The starting design is a nanobody (VHH) modelled against helices of an Hpt domain-containing protein from an unclassified Paracoccus. Each effect described here comes from computed structures and their evaluation, and none has been confirmed by experiment.

Target sequence: MLDWGRIHELREEVGEDEFSLILDLFLDEVEGVVMRLAGREPARLASDLHFLVGCARNLGFRSFDRICVRSERLACNDRADEIRLDELIACYASSKRALFQGLQADQLGEGRWRA

Starting binder sequence: QVQLQESGGGLVQAGGSLRLSCAASERNLLIFTMGWFRQGPGKEREFAAAIKLRKGRTYYADSVKGRFTISRDNDKNTVYLQMNSLKPDDTAVYYCAASRDVNTDGVYDEEEYDYWGQGTQVTVSS

Predicted structure:
């Protein structure tokens, strides 16, 4: 579902002080585009999906990347009615939950033990 | 959408200097790389220079190393290309580009850039 190596690269690039802010900005943009997809506006569908592929790759959302690539391909080949937007939205939500669950575990550290 | 606007192009004699600027229409914290590509007459567009906006690491094509210097402003939404010791072979349309990809592997590859300016003409006369 997630590529934690890629998430670590993002953290290194932006620095610890800004990581939370940059991550929130990324997720806000993604969610804005996902909401627009739910409105099913045909003129923007392929470009919005292309945008989401780039975001998914930066965030390390492997499962979301794959469904966005497949959906973009469908949009570009006049098969937009075959796009499973419900599955795409659910995949994003699952990826976001997994991301924050993993970040919370990382904040607790590997060396944390019950004394 | 980020809009990129180039400026500073023009006509200059060989051996001369020009400074190109590229401004993003708005500050965008999710753009990690900005750079310059160029297309000479009858040639394919080629990489010239790029800079990582947060850390300032720079990248240059071999053909411009030592003559061109890329830099950024403090707000990280404007980049500059200082072009010194210009040659007629530097004649080209220069395009500003910006990338949302944190990965450095594709810095030289125009397919990795998400936003493009319309280009500014640089003509170097002999």
């Amino acid at each position: 579902m997630l590529d934690w190596g890629r998430i670590h690269e993002l953290r290194e690039e932006v620095g610890e002080d800004e990581f939370s802010l940059i991550l929130d900005l990324f997720l806000d943009e993604v969610e804005g585009v996902v909401m627009r997809l739910a409105g099913r506006e045909p003129a923007r569908l392929a470009s919005d999906l292309h945008f989401l592929v780039g975001c998914a790759r930066n965030l390390g959302f492997r499962s979301f990347d794959r469904i966005c690539v497949r959906s973009e391909r469908l949009a570009c080949n006049d098969r937009a009615d075959e796009i499973r937007l419900d599955e795409l939205i659910a995949c994003y939500a699952s990826s976001k939950r997994a991301l924050f669950q993993g970040l919370q575990a990382d904040q607790l550290g590997e060396g944390r033990w019950r004394a | 959408q980020v809009q990129l606007q180039e400026s500073g192009g023009g006509l200059v004699q060989a051996g001369g200097s020009l400074r190109l600027s590229c401004a993003a229409s708005e500050r965008n914290l999710l753009i990690f790389t900005m750079g310059w590509f160029r297309q000479g007459p009858g040639k394919e567009r080629e990489f010239a220079a790029a800079i990582k906006l947060r850390k300032g690491r720079t990248y240059y094509a071999d053909s411009v190393k030592g003559r061109f210097t890329i830099s950024r402003d403090n707000d990280k939404n404007t980049v500059y290309l200082q072009m010194n010791s210009l040659k007629p072979d530097d004649t080209a349309v220069y395009y500003c580009a910006a990338s949302r990809d944190v990965n450095t592997d594709g810095v030289y590859d125009e397919e990795e850039y998400d936003y493009w300016g319309q280009g500014t003409q640089v003509t170097v006369s002999s």

Numbering is sequential along each chain and follows no antibody scheme. In CDR1, L29, L30 and F32 cover a largely nonpolar target patch that includes V14, I22, L25 and F26. In CDR2, R54 pairs with target E18 and K55 meets target E12 and E13. In CDR3, R100 and D101 form salt bridges with target E29 and R6, respectively, and V102 rests against target E13. Each step mutates the parent sequence, meaning the best design so far.

Step 1 changes R to L at position 54, where the arginine pairs with target E18 and lies against V14 and I22. Predicted affinity decreases sharply relative to the parent sequence. No reliable pose emerges, so new contacts cannot be assigned, although leucine's inability to pair with E18 is a plausible cause.

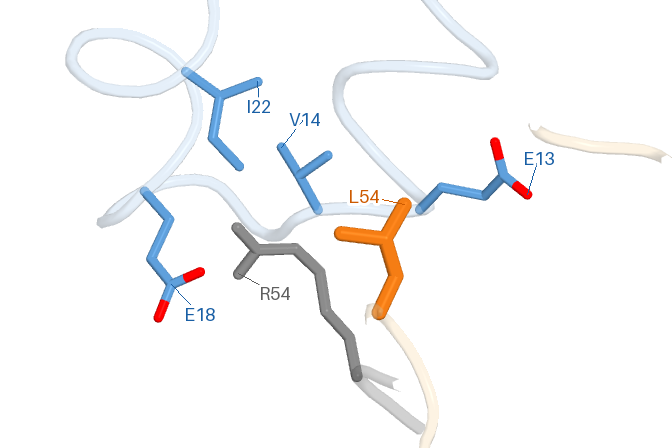
R to L at position 54 near target E13, V14, E18 and I22, with the old side chain gray, the new one orange and target residues blue. Each close-up shows one of several predicted models, with close polar atoms joined by dashes; the text counts only contacts that most of the models share.

Step 2 changes D to N at position 101, whose aspartate forms a salt bridge with target R6. The variant is predicted to outperform the parent sequence and replaces it. Asparagine only grazes target R6 and N58, so the contacts do not explain the gain.

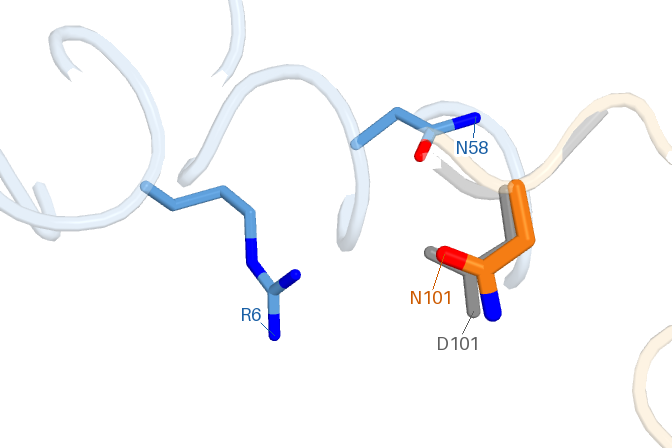
D to N at position 101, with target R6 and N58.

Step 3 changes R to K at position 100. The arginine pairs with target E29, rests against F51 and makes a backbone hydrogen bond to N58. The variant shows reduced predicted binding. Lysine keeps both polar interactions but leaves F51, and binder L30 loses target I22. Arginine's broad, flat guanidinium group probably supplies packing that charge alone cannot.

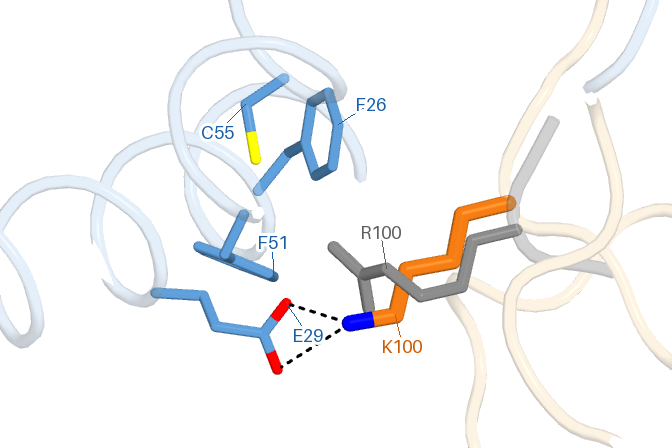
R to K at position 100, with target F26, E29, F51 and C55.

Step 4 changes L to H at position 30, where the leucine nestles among target I22, L25, F26 and E29. Computed affinity falls steeply, and the complex cannot be placed with confidence. A polar ring is probably a poor match for this mostly hydrophobic surface.

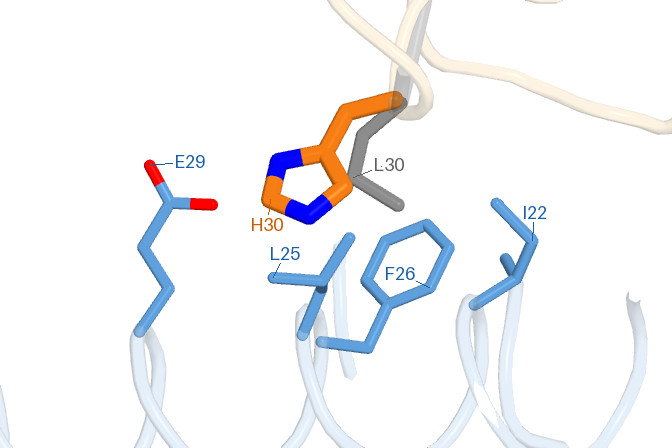
L to H at position 30, with target I22, L25, F26 and E29.

Step 5 changes N to H at position 103, where the asparagine only brushes target R6 and E9. The variant ranks above the parent sequence in prediction and is carried forward, together with N101. Histidine lies against target R6 and N58 and hydrogen-bonds to E9 and the backbone of R57 and N58. Binder D105 gains a salt bridge with target R6, while binder F32 loses target L10. The ring seems to fill an underused polar site, offering both packing and hydrogen bonds.

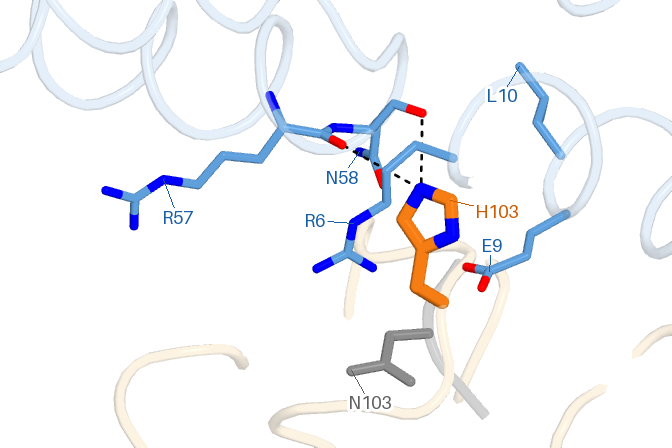
N to H at position 103, with target R6, E9, L10, R57 and N58.

Step 6 changes R to S at position 54, which in the current parent sequence contacts target V14 and pairs with E18. The variant shows greatly reduced modelled binding. Serine makes only glancing contact with target E18 and I22, and is probably too short to replace either interaction.

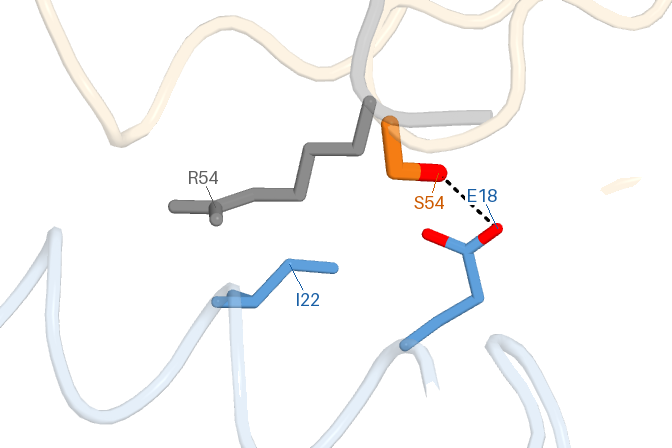
R to S at position 54, with target E18 and I22 and the old binder superimposed on the new pose.

Step 7 changes R to L at position 100, replacing the side chain that meets target E29 and F51. Expected affinity decreases markedly. Leucine contacts target F26 and F51 and keeps the backbone bond to N58, but the salt bridge is gone. Binder L29 and H103 gain contacts, whereas binder L30 loses target I22 and E29. Hydrophobic contact apparently cannot substitute for the charge pair.

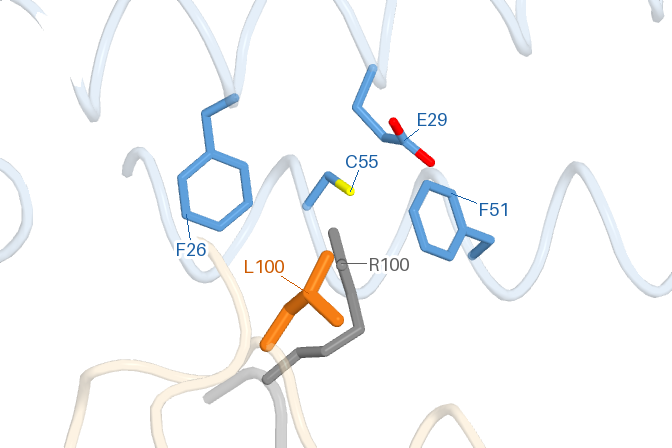
R to L at position 100, with target F26, E29, F51 and C55.

Step 8 changes R to K at position 54, the binder's contact with target V14 and E18. The variant is predicted to underperform the parent sequence. Lysine retains the E18 salt bridge but leaves V14, suggesting that charge is only part of what arginine contributes.

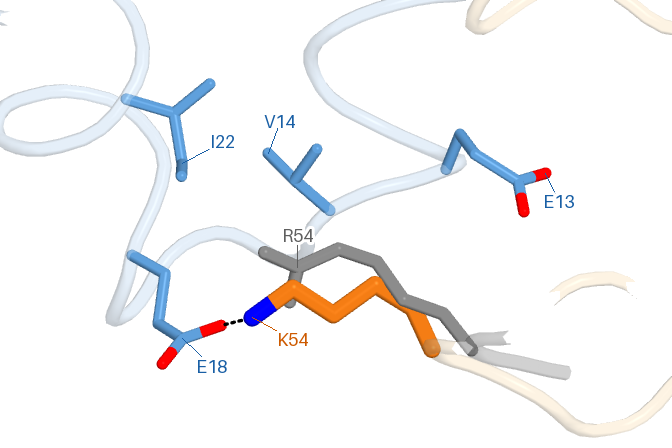
R to K at position 54, with target E13, V14, E18 and I22.

Step 9 changes H to V at position 103, where the histidine engages target R6, E9, R57 and N58. The variant shows much weaker predicted binding. Valine contacts only R6, and binder K55 and D105 lose their interactions with target E13 and R6, respectively. A nonpolar side chain cannot make histidine's hydrogen bonds, which likely accounts for part of the loss.

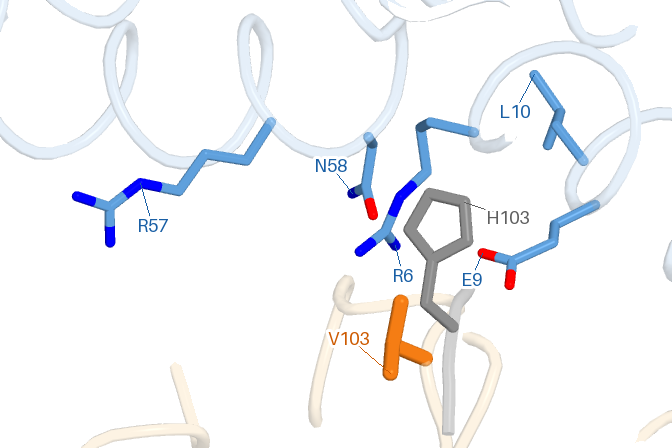
H to V at position 103, with target R6, E9, L10, R57 and N58.

Step 10 changes D to Y at position 105, whose aspartate pairs with target R6. Modelled affinity decreases relative to the parent sequence. Tyrosine lies against R6 and hydrogen-bonds to it, and binder H103 adds packing with target E9. These neutral contacts seem to be worth less than the salt bridge.

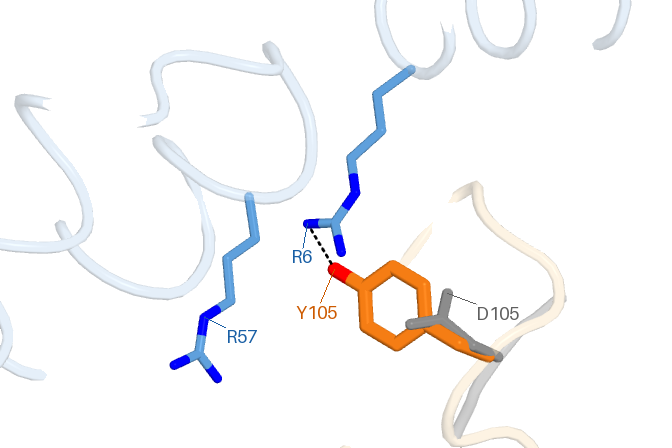
D to Y at position 105, with target R6 and R57.

Step 11 changes R to E at position 100, where the arginine pairs with target E29 and touches F51. The variant falls far behind the parent sequence in prediction. Only the backbone bond to target N58 survives, and the new negative charge probably repels E29.

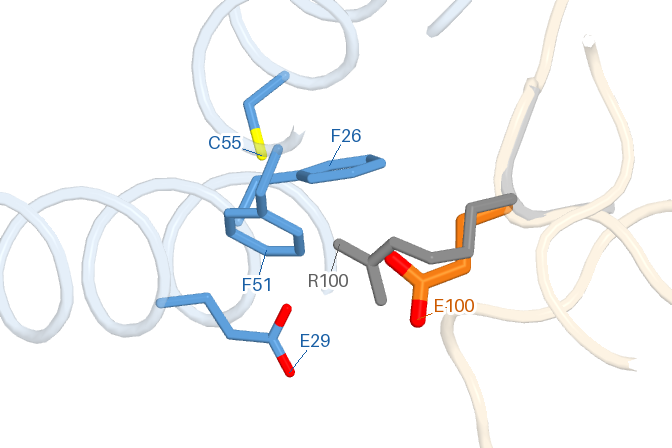
R to E at position 100, with target F26, E29, F51 and C55.

Step 12 changes H to S at position 103, the residue linking target R6 and E9 with R57 and N58. The variant shows reduced computed binding. Serine merely skims R6, and binder D105 again loses its salt bridge. Polarity without histidine's reach appears insufficient, though the contacts do not explain why serine costs less than valine.

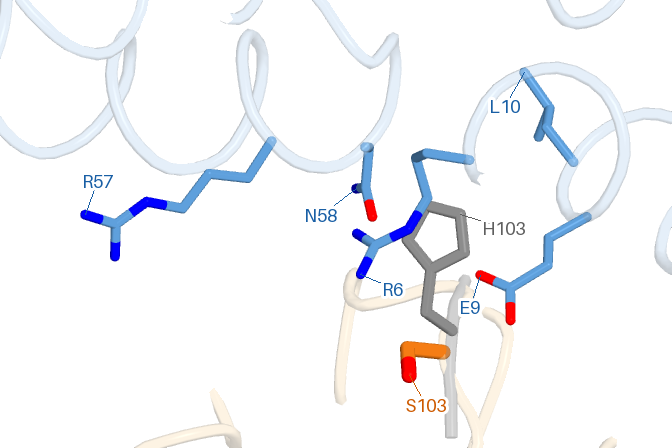
H to S at position 103, with target R6, E9, L10, R57 and N58.

Step 13 changes K to N at position 55, where the lysine hydrogen-bonds to the backbone of target E12 and lies along E13. Predicted affinity decreases greatly. Asparagine hardly reaches E13. Binder R100 and D105 also lose their salt bridges, and binder H103 its bond to the target N58 backbone. The long lysine may therefore help position the whole binder.

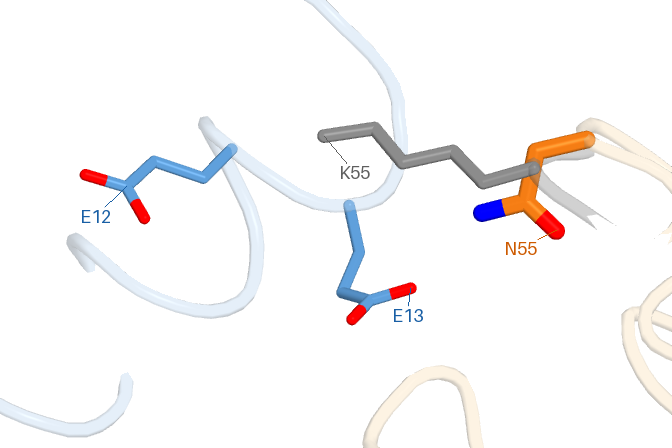
K to N at position 55, with target E12 and E13.

Step 14 changes R to Q at position 54, where the arginine spans target V14 and E18. The variant is expected to underperform the parent sequence. Glutamine keeps V14 but not the salt bridge, the reverse of lysine, so both interactions probably matter. Elsewhere, binder H103 adds packing with target E9 and binder L30 loses target I22.

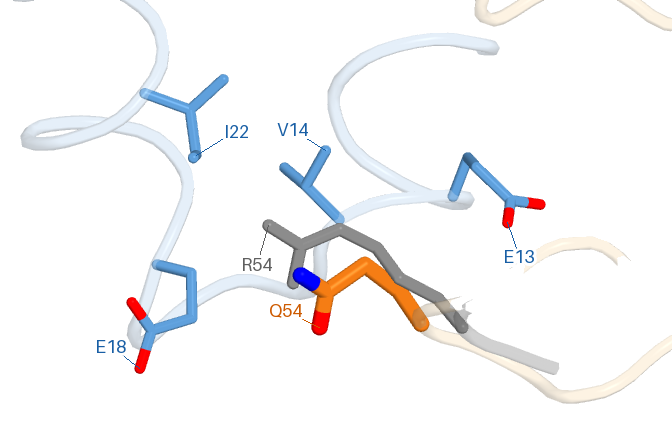
R to Q at position 54, with target E13, V14, E18 and I22.

Step 15 changes L to F at position 29, whose leucine rests against target L25. The variant shows strongly reduced predicted binding. Phenylalanine still contacts L25, so the contacts leave the loss unexplained, although the bulkier ring may fit the loop poorly.

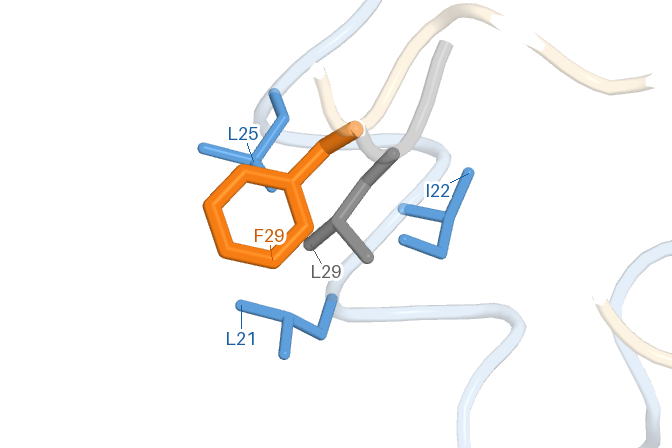
L to F at position 29, with target L21, I22 and L25.

Step 16 changes F to H at position 32, where the phenylalanine sits against target V14 and F26. Computed affinity drops sharply. Histidine only grazes target V14 and I22, although binder L29 picks up target I22 and binder H103 adds packing with target E9. As at position 30, a polar ring seems ill suited to the hydrophobic patch.

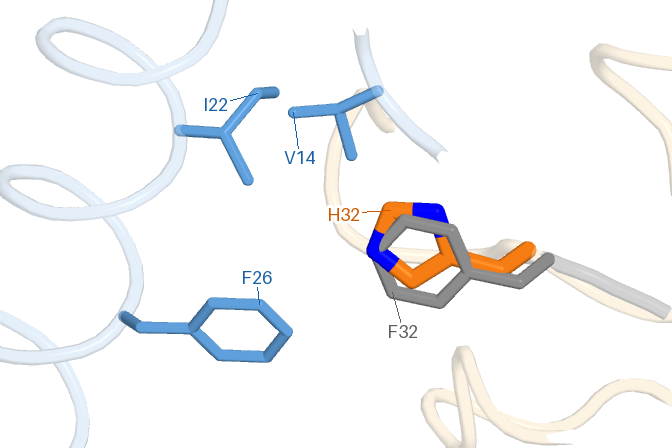
F to H at position 32, with target V14, I22 and F26.

Step 17 changes R to H at position 54, again replacing the partner of target V14 and E18. The variant is predicted to rank below the parent sequence. Histidine contacts target V14 and I22 and hydrogen-bonds to E18. Binder L29, F32 and K52 gain target I22, L10 and E13, respectively, while binder L30 loses I22. A hydrogen bond from a mostly neutral ring probably falls short of the salt bridge.

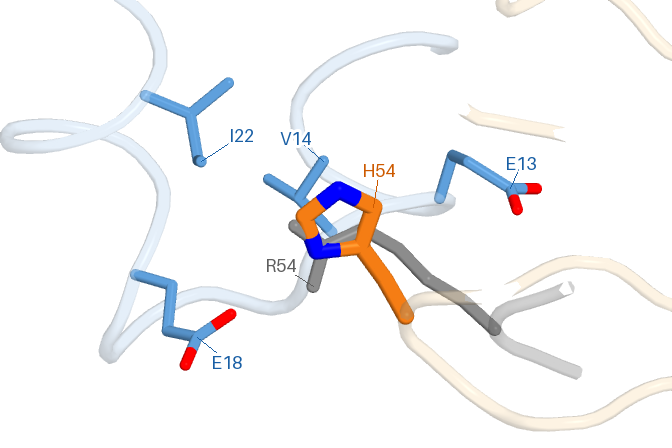
R to H at position 54, with target E13, V14, E18 and I22.

The best design overall carries two mutations, D to N at position 101 and N to H at position 103. It is predicted to be far better than the starting design, with moderate confidence in the modelled interface.

Final binder sequence: QVQLQESGGGLVQAGGSLRLSCAASERNLLIFTMGWFRQGPGKEREFAAAIKLRKGRTYYADSVKGRFTISRDNDKNTVYLQMNSLKPDDTAVYYCAASRNVHTDGVYDEEEYDYWGQGTQVTVSS

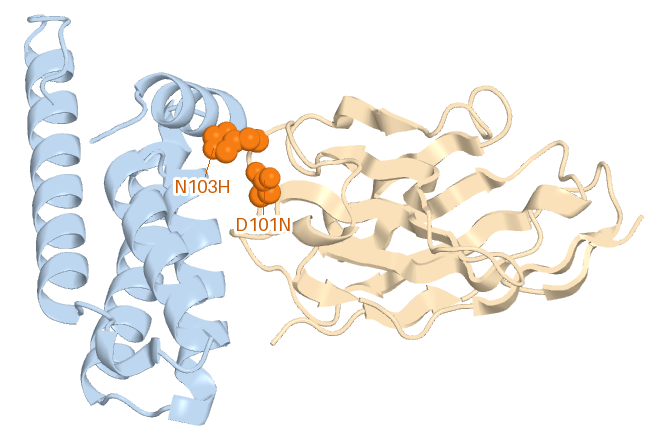
The final complex, with the target pale blue, the binder pale orange and the side chains that differ from the start as orange spheres.

Against this target, the predictions favor a hydrophobic CDR1 supported by specific polar contacts. Binder L29, L30 and F32 cover target V14, I22, L25 and F26, and neither histidine at 30 or 32 nor phenylalanine at 29 is favored. The target's acidic residues call for long, basic side chains: arginine at 54 for E18, lysine at 55 for E12 and E13, and arginine at 100 for E29. Both arginines combine a salt bridge with packing, against target V14 and F51 respectively, and lysine replaces neither fully. Leucine or serine at 54, asparagine at 55, and leucine or glutamate at 100 carry large predicted penalties.

Around target R6, E9, R57 and N58, the predictions favor histidine at 103 over asparagine, serine or valine, with the neighboring binder V102 holding target L10, E13 and N58. Aspartate is preferred to tyrosine at 105, yet asparagine is preferred to aspartate at 101, so a modelled salt bridge is not always worth keeping.